# Swapping side chains on a minibinder for a bacterial ABM domain

The target was a bacterial ABM domain-containing protein.

Target sequence: MSSPVIVIAQLEAKPEFAPQFRAALDPLIAATLQEAGCLRYQLHQDLDNPHGWMLYEVWESDAALTAHQGQPHFTKFVTTAEPWFAGSTIRRYQPLDA

Starting minibinder: SSDEMRRKALVAILIMTILTLRKYAEERGSEKARELLREAEEAAERASEMSVEDLSSIAMSLLQRLRNA

Predicted complex (target, then binder):
């Protein structure tokens, strides 16, 4: 049995493109939430950076995350938004027992 | 066209890798991150000229090495 994968994706838009970037996130999120392996996909506003956002993601497995990165809605978002990015980081986490 | 769709997906993966590497190079001052960044940017620039298999191999290698950077 594979374990869940937590993803923290930090996204930042160039100031002049922040409205377009923010709008493009909506169809990405809507389509991603329909993926069978997506357990959570939630957008957060960076409170210290009006042009930054964070996606909190939960995937049922590493295979589910890999499948997401091959979806047309992922590819379309990244290639459309590429010129609007100021920066991005994506980190993956494994849940731990407490 | 199947190859075209796969190529676009691999290019998208390279774009996200480049963005992450730029952030790491800026914040950490890592020479390894700068080297990986150059390789990722070269692969993205040549992506239309590469076979999908070669592009996939390079993209996966860069992702693995990013985890170690």
């Amino acid at each position: 049995m594979s374990s869940p994968v937590i993803v923290i994706a930090q996204l930042e838009a160039k100031p002049e493109f922040a409205p377009q970037f923010r709008a493009a996130l909506d169809p990405l999120i809507a389509a991603t939430l329909q993926e069978a392996g997506c357990l959570r996909y939630q957008l957060h506003q960076d409170l210290d950076n009006p042009h930054g956002w964070m996606l909190y993601e939960v995937w049922e497995s590493d295979a589910a995350l890999t499948a997401h990165q091959g979806q047309p809605h992922f590819t379309k978002f990244v290639t459309t938004a590429e010129p609007w990015f100021a920066g991005s980081t994506i980190r993956r986490y494994q849940p731990l027992d407490a | 066209s199947s190859d075209e769709m796969r190529r676009k997906a691999l290019v998208a993966i390279l774009i996200m890798t480049i963005l992450t590497l730029r952030k790491y190079a800026e914040e950490r001052g890592s020479e390894k991150a700068r080297e990986l960044l150059r390789e990722a940017e070269e692969a993205a620039e040549r992506a239309s000229e590469m076979s999908v298999e070669d592009l996939s191999s390079i993209a996966m290698s860069l992702l693995q090495r990013l985890r170690n950077a």

All structures and binding changes here were predicted by a model rather than measured.

## 1. I15E

Ile15, on the binder's first helix, lay against the target's Val78 and Glu82. Compared with the starting design, the I15E variant was predicted to bind more weakly. The model could not place it reliably, probably because a negative charge had replaced a hydrophobic contact beside the acidic Glu82.

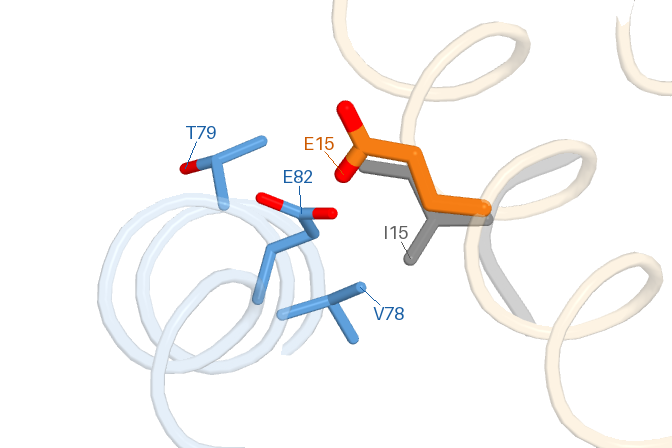
I15E overlaid on the earlier pose, with the old side chain gray, the new one orange, and target Val78, Thr79 and Glu82 blue. Throughout, dashed lines are the polar contacts of just the one model drawn; some don't hold up in repeat predictions, and the text doesn't count them.

## 2. Q64E

Gln64, on the binder's third helix, had no lasting contact with the target. With Q64E, predicted recognition continued essentially unaltered. Glutamate found no partner either, and the starting sequence remained the working design.

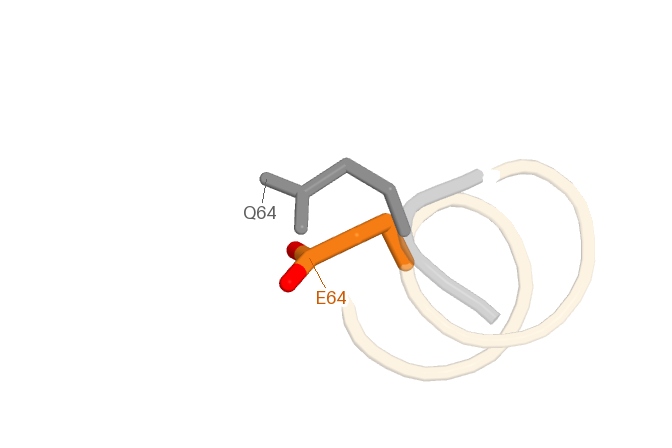
Q64E, with no target residue near enough to draw.

## 3. A12L and L19F

Binder Ala12 sat against target Thr75 and Val78, and Leu19 against target Phe85 and Ser88. The variant showed poorer predicted binding. It had no dependable pose, and either larger side chain may have crowded the interface.

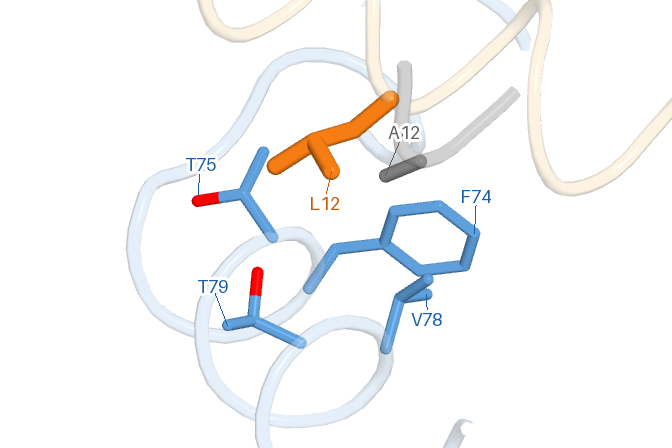
A12L with target Phe74, Thr75, Val78 and Thr79.

## 4. L19A

This swap shortened binder Leu19, the neighbor of target Phe85 and Ser88. The variant was one to drop, expected to bind worse. Its placement was uncertain, but alanine was plausibly too short to cover the phenylalanine ring as leucine had.

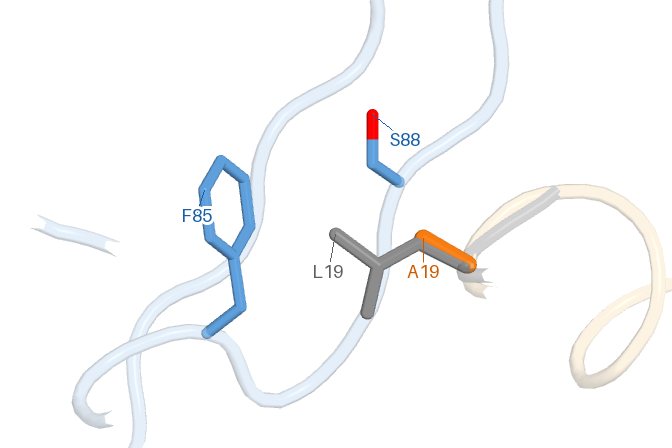
L19A overlaid on the earlier pose, with target Phe85 and Ser88.

## 5. R67K

Arg67, on the binder's third helix, leaned on target Arg92 despite their shared positive charge. The computed verdict on R67K was detrimental. No clear pose emerged; lysine presumably kept the repulsion while losing the flat group that lets arginines stack.

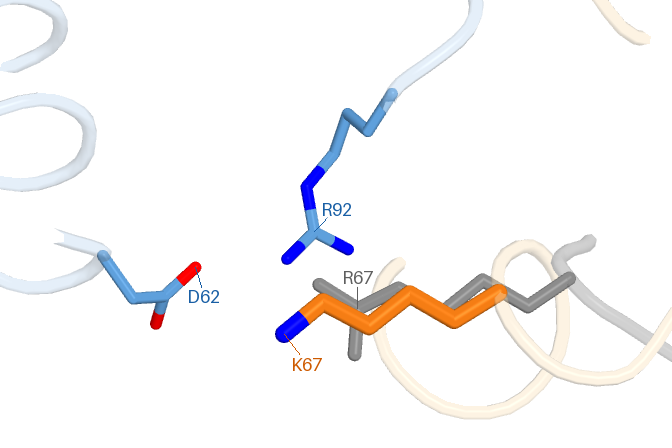
R67K with target Asp62 and Arg92.

## 6. I13L and I15A

Binder Ile13 grazed target Gln69, while Ile15 rested on target Val78 and Glu82. Against the working design, this variant bound more weakly in the model. Its contacts were unresolved. Losing Ile15's bulk was a plausible cause, though I13L could have contributed.

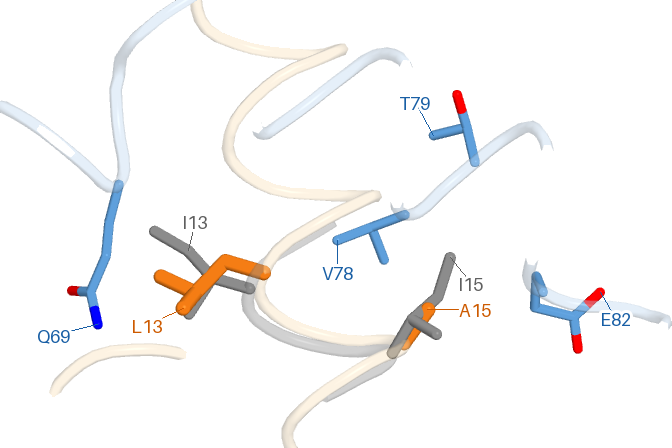
I15A and I13L overlaid on the earlier pose, with target Gln69, Val78, Thr79 and Glu82.

## 7. R67W

Binder Arg67 pressed against target Arg92, bringing two positive charges together. Once R67W was made, predicted recognition improved greatly. Tryptophan kept the contact with Arg92, and binder Thr20 gained a hydrogen bond to the backbone of target Ile90. The swap likely replaced repulsion with the attraction between an aromatic ring and a positive charge. This variant became the working design.

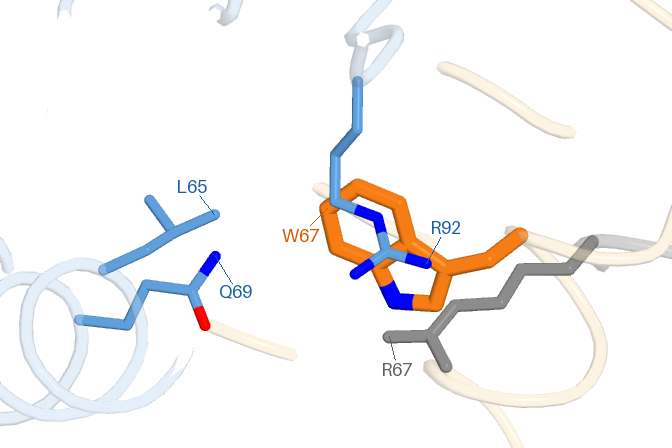
R67W with target Leu65, Gln69 and Arg92.

## 8. I13T and M16N

Binder Ile13 now packed against target Gln69, and Met16 against target Val78, Phe85 and Ile90. The variant showed far poorer predicted binding. The model found no convincing fit. Both replacements were smaller and more polar, and asparagine seemed ill suited to Met16's hydrophobic surroundings.

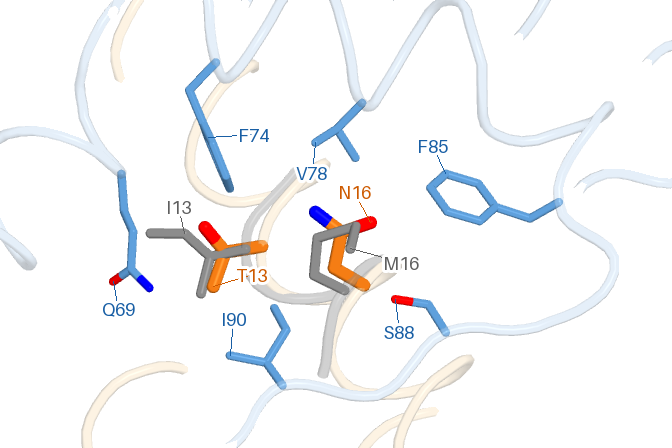
M16N and I13T overlaid on the earlier pose, with target residues including Gln69, Val78, Phe85 and Ile90.

## 9. K8R and A9E

Binder Lys8 brushed target Thr75 and Thr79, and Ala9 just reached the same Thr75. This variant was dropped, with much worse computed binding. It lacked a reliable pose, and such light original contacts did not explain so large a loss.

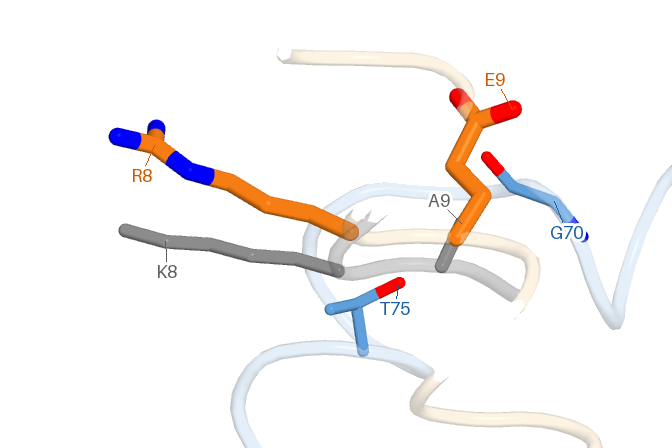
A9E and K8R with target Gly70 and Thr75.

## 10. A9K and M16E

Binder Ala9 skimmed target Thr75, while Met16 nestled among target Val78, Phe85 and Ile90. The model judged the pair of swaps strongly detrimental. No trustworthy complex emerged. Burying glutamate in a hydrophobic patch was probably costly, although the lysine's share could not be separated.

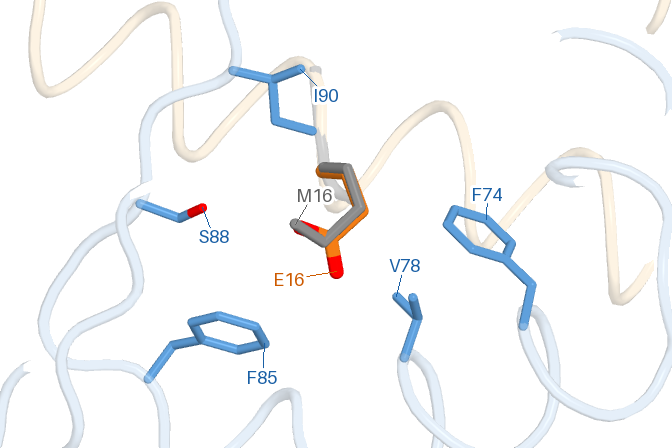
M16E overlaid on the earlier pose, with target residues including Val78, Phe85 and Ile90.

## 11. K8G and K23R

Binder Lys8 lightly touched target Thr75 and Thr79, and Lys23 lay along target Thr89. The variant and the working design were predicted to bind about equally. Gly8 still grazed Thr75, while Arg23 met target Gly87 and Thr89 and formed a salt bridge with target Glu12. That bridge may have been worth little, or the swaps may have offset each other. Neither was kept.

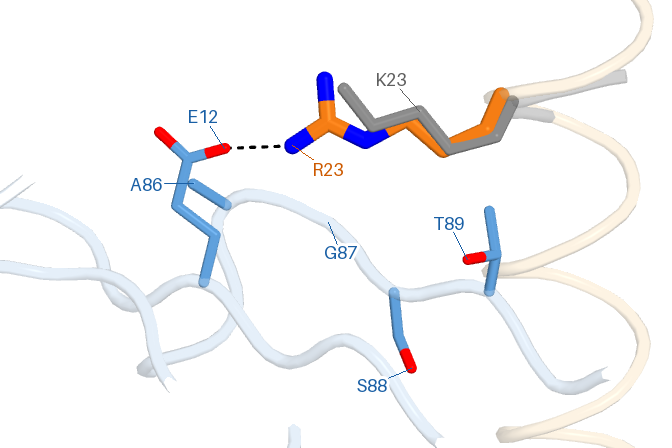
K23R with target residues including Glu12, Gly87 and Thr89.

## 12. T20L and K23N

Binder Thr20 made a backbone-to-backbone hydrogen bond with target Ser88 and also bonded to the backbone of target Ile90. Both it and binder Lys23 touched target Thr89. With T20L and K23N, modelled recognition deteriorated sharply. The binder could not be placed with confidence. Leucine lacks threonine's hydrogen-bonding hydroxyl and asparagine lacks lysine's reach, so either could have loosened the hold on this target strand.

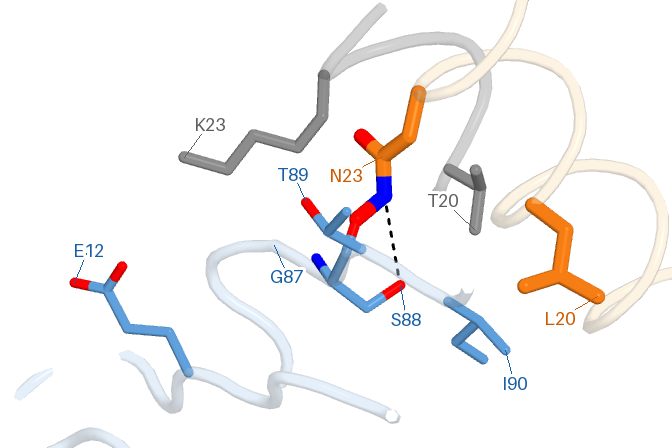
T20L and K23N with target residues including Ser88, Thr89 and Ile90.

## 13. A12F and L63H

Binder Ala12 was tucked against target Phe74, Thr75 and Val78, while Leu63, on the third helix, brushed target Gln69. The variant showed much poorer computed binding. Its pose was undetermined. Phenylalanine may have overfilled an alanine-sized space, though the histidine could also have mattered.

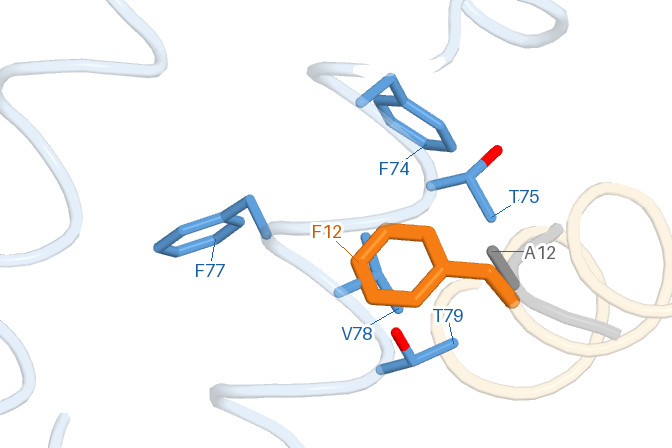
A12F overlaid on the earlier pose, with target residues including Phe74, Thr75 and Val78.

## 14. A12Q and I13H

Binder Ala12 and Ile13 met the target's helical surface, the first at Phe74, Thr75 and Val78, the second at Gln69. The variant was set aside, predicted to bind far worse. It gave no credible pose, suggesting that this snug stretch had little room for larger polar groups.

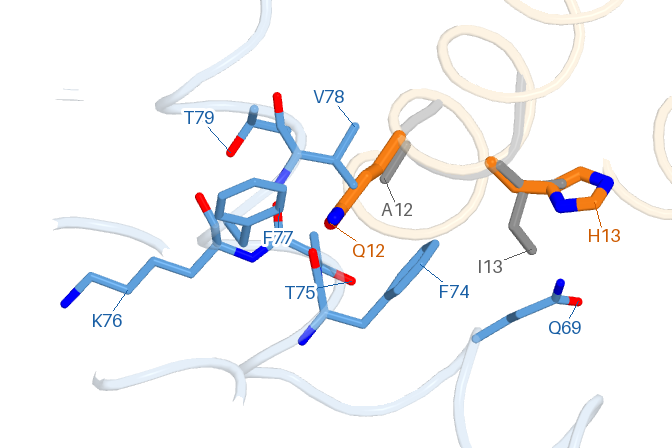
A12Q and I13H overlaid on the earlier pose, with target residues including Gln69, Phe74, Thr75 and Val78.

## 15. Y24Q and W67I

Binder Tyr24 made glancing contact with target Ile90 and Arg91, and Trp67 lay against target Arg92. The predicted effect of the swaps was severely detrimental. New contacts could not be assigned. Losing the ring beside Arg92 was a likely factor, but Tyr24's ring went with it.

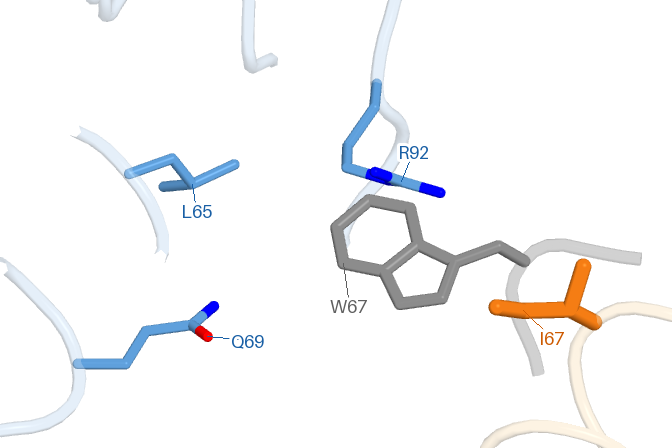
W67I with target Leu65, Gln69 and Arg92.

## 16. I13L and W67D

Binder Ile13 rested on target Gln69, and Trp67 on target Arg92. Next to the working design, this variant was expected to bind far more weakly. Yet Leu13 kept the Gln69 contact, and Asp67 formed a salt bridge with Arg92. An opposite charge apparently could not replace a broad aromatic surface, although I13L may have shared the blame.

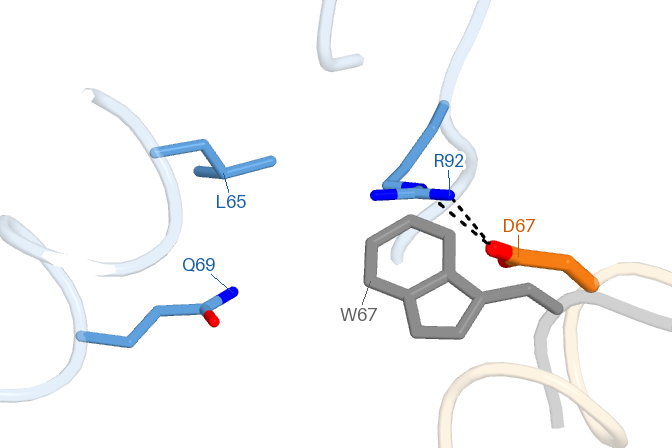
W67D with target Leu65, Gln69 and Arg92.

## 17. D3E and W67Y

Binder Asp3 had no consistent target contact, while Trp67 sat against target Arg92. With D3E and W67Y, predicted recognition improved. Tyr67 stayed on Arg92 and added a hydrogen bond to target Gln69, although binder Met16 lost touch with target Ile90. Glu3 found no partner, so tyrosine's pairing of ring and hydroxyl was a plausible reason, though it was not tested alone. Both swaps entered the working design.

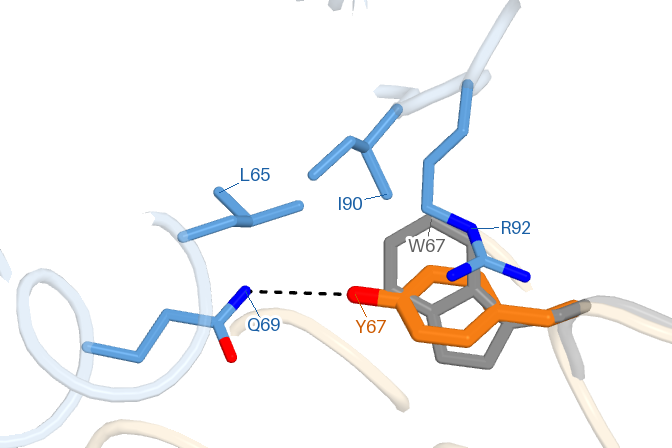
W67Y with target Leu65, Gln69, Ile90 and Arg92.

## 18. A9G and A44K

Binder Ala9 grazed target Thr75, and Ala44, on the binder's second helix, had no regular partner. The variant showed better predicted binding. Gly9 still only brushed Thr75, Lys44 formed a salt bridge with target Glu82, and binder Ala12 regained contact with target Phe74. The charge pair may have helped, and glycine may have let the helices settle closer. Both swaps were kept.

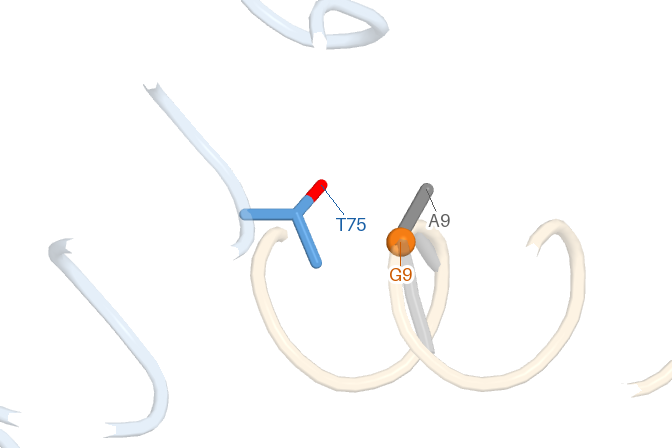
A9G with target Thr75.

## What this target wants from a binder

Variant 18 was the best overall, with far better predicted binding than the start. It carried D3E, A9G, A44K and R67Y.

Final sequence: SSEEMRRKGLVAILIMTILTLRKYAEERGSEKARELLREAEEAKERASEMSVEDLSSIAMSLLQRLYNA

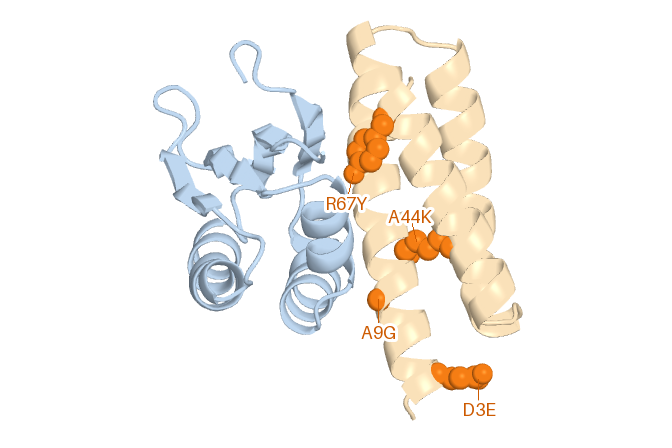
The final complex, with the target pale blue, the binder pale orange, and side chains that differ from the start as orange spheres.

The predictions favored a mostly hydrophobic face on the binder's first helix. Small Ala12 fitted against target Phe74, Thr75 and Val78, and Ile13 met target Gln69. The binder's Ile15, Met16 and Leu19 covered the patch around target Val78 and Phe85. Further along, binder Thr20 hydrogen-bonded to the target's strand backbone, and the long Lys23 lay on target Thr89.

The clearest preference was for an aromatic ring at binder position 67, facing target Arg92, with tyrosine also reaching target Gln69. The best design added a positive residue at binder position 44, opposite target Glu82, and a tiny one at position 9, though these were only tested together.

On the binder, the predictions argued against glutamate at 15, alanine at 19 and a positive charge at 67. Paired swaps also cast doubt on bulk at 12, charge at 9, polar residues at 13 and 16, leucine at 20, and isoleucine or aspartate at 67. A new salt bridge did not guarantee better predicted binding: the one variant that improved with one had also kept its hydrophobic and aromatic packing.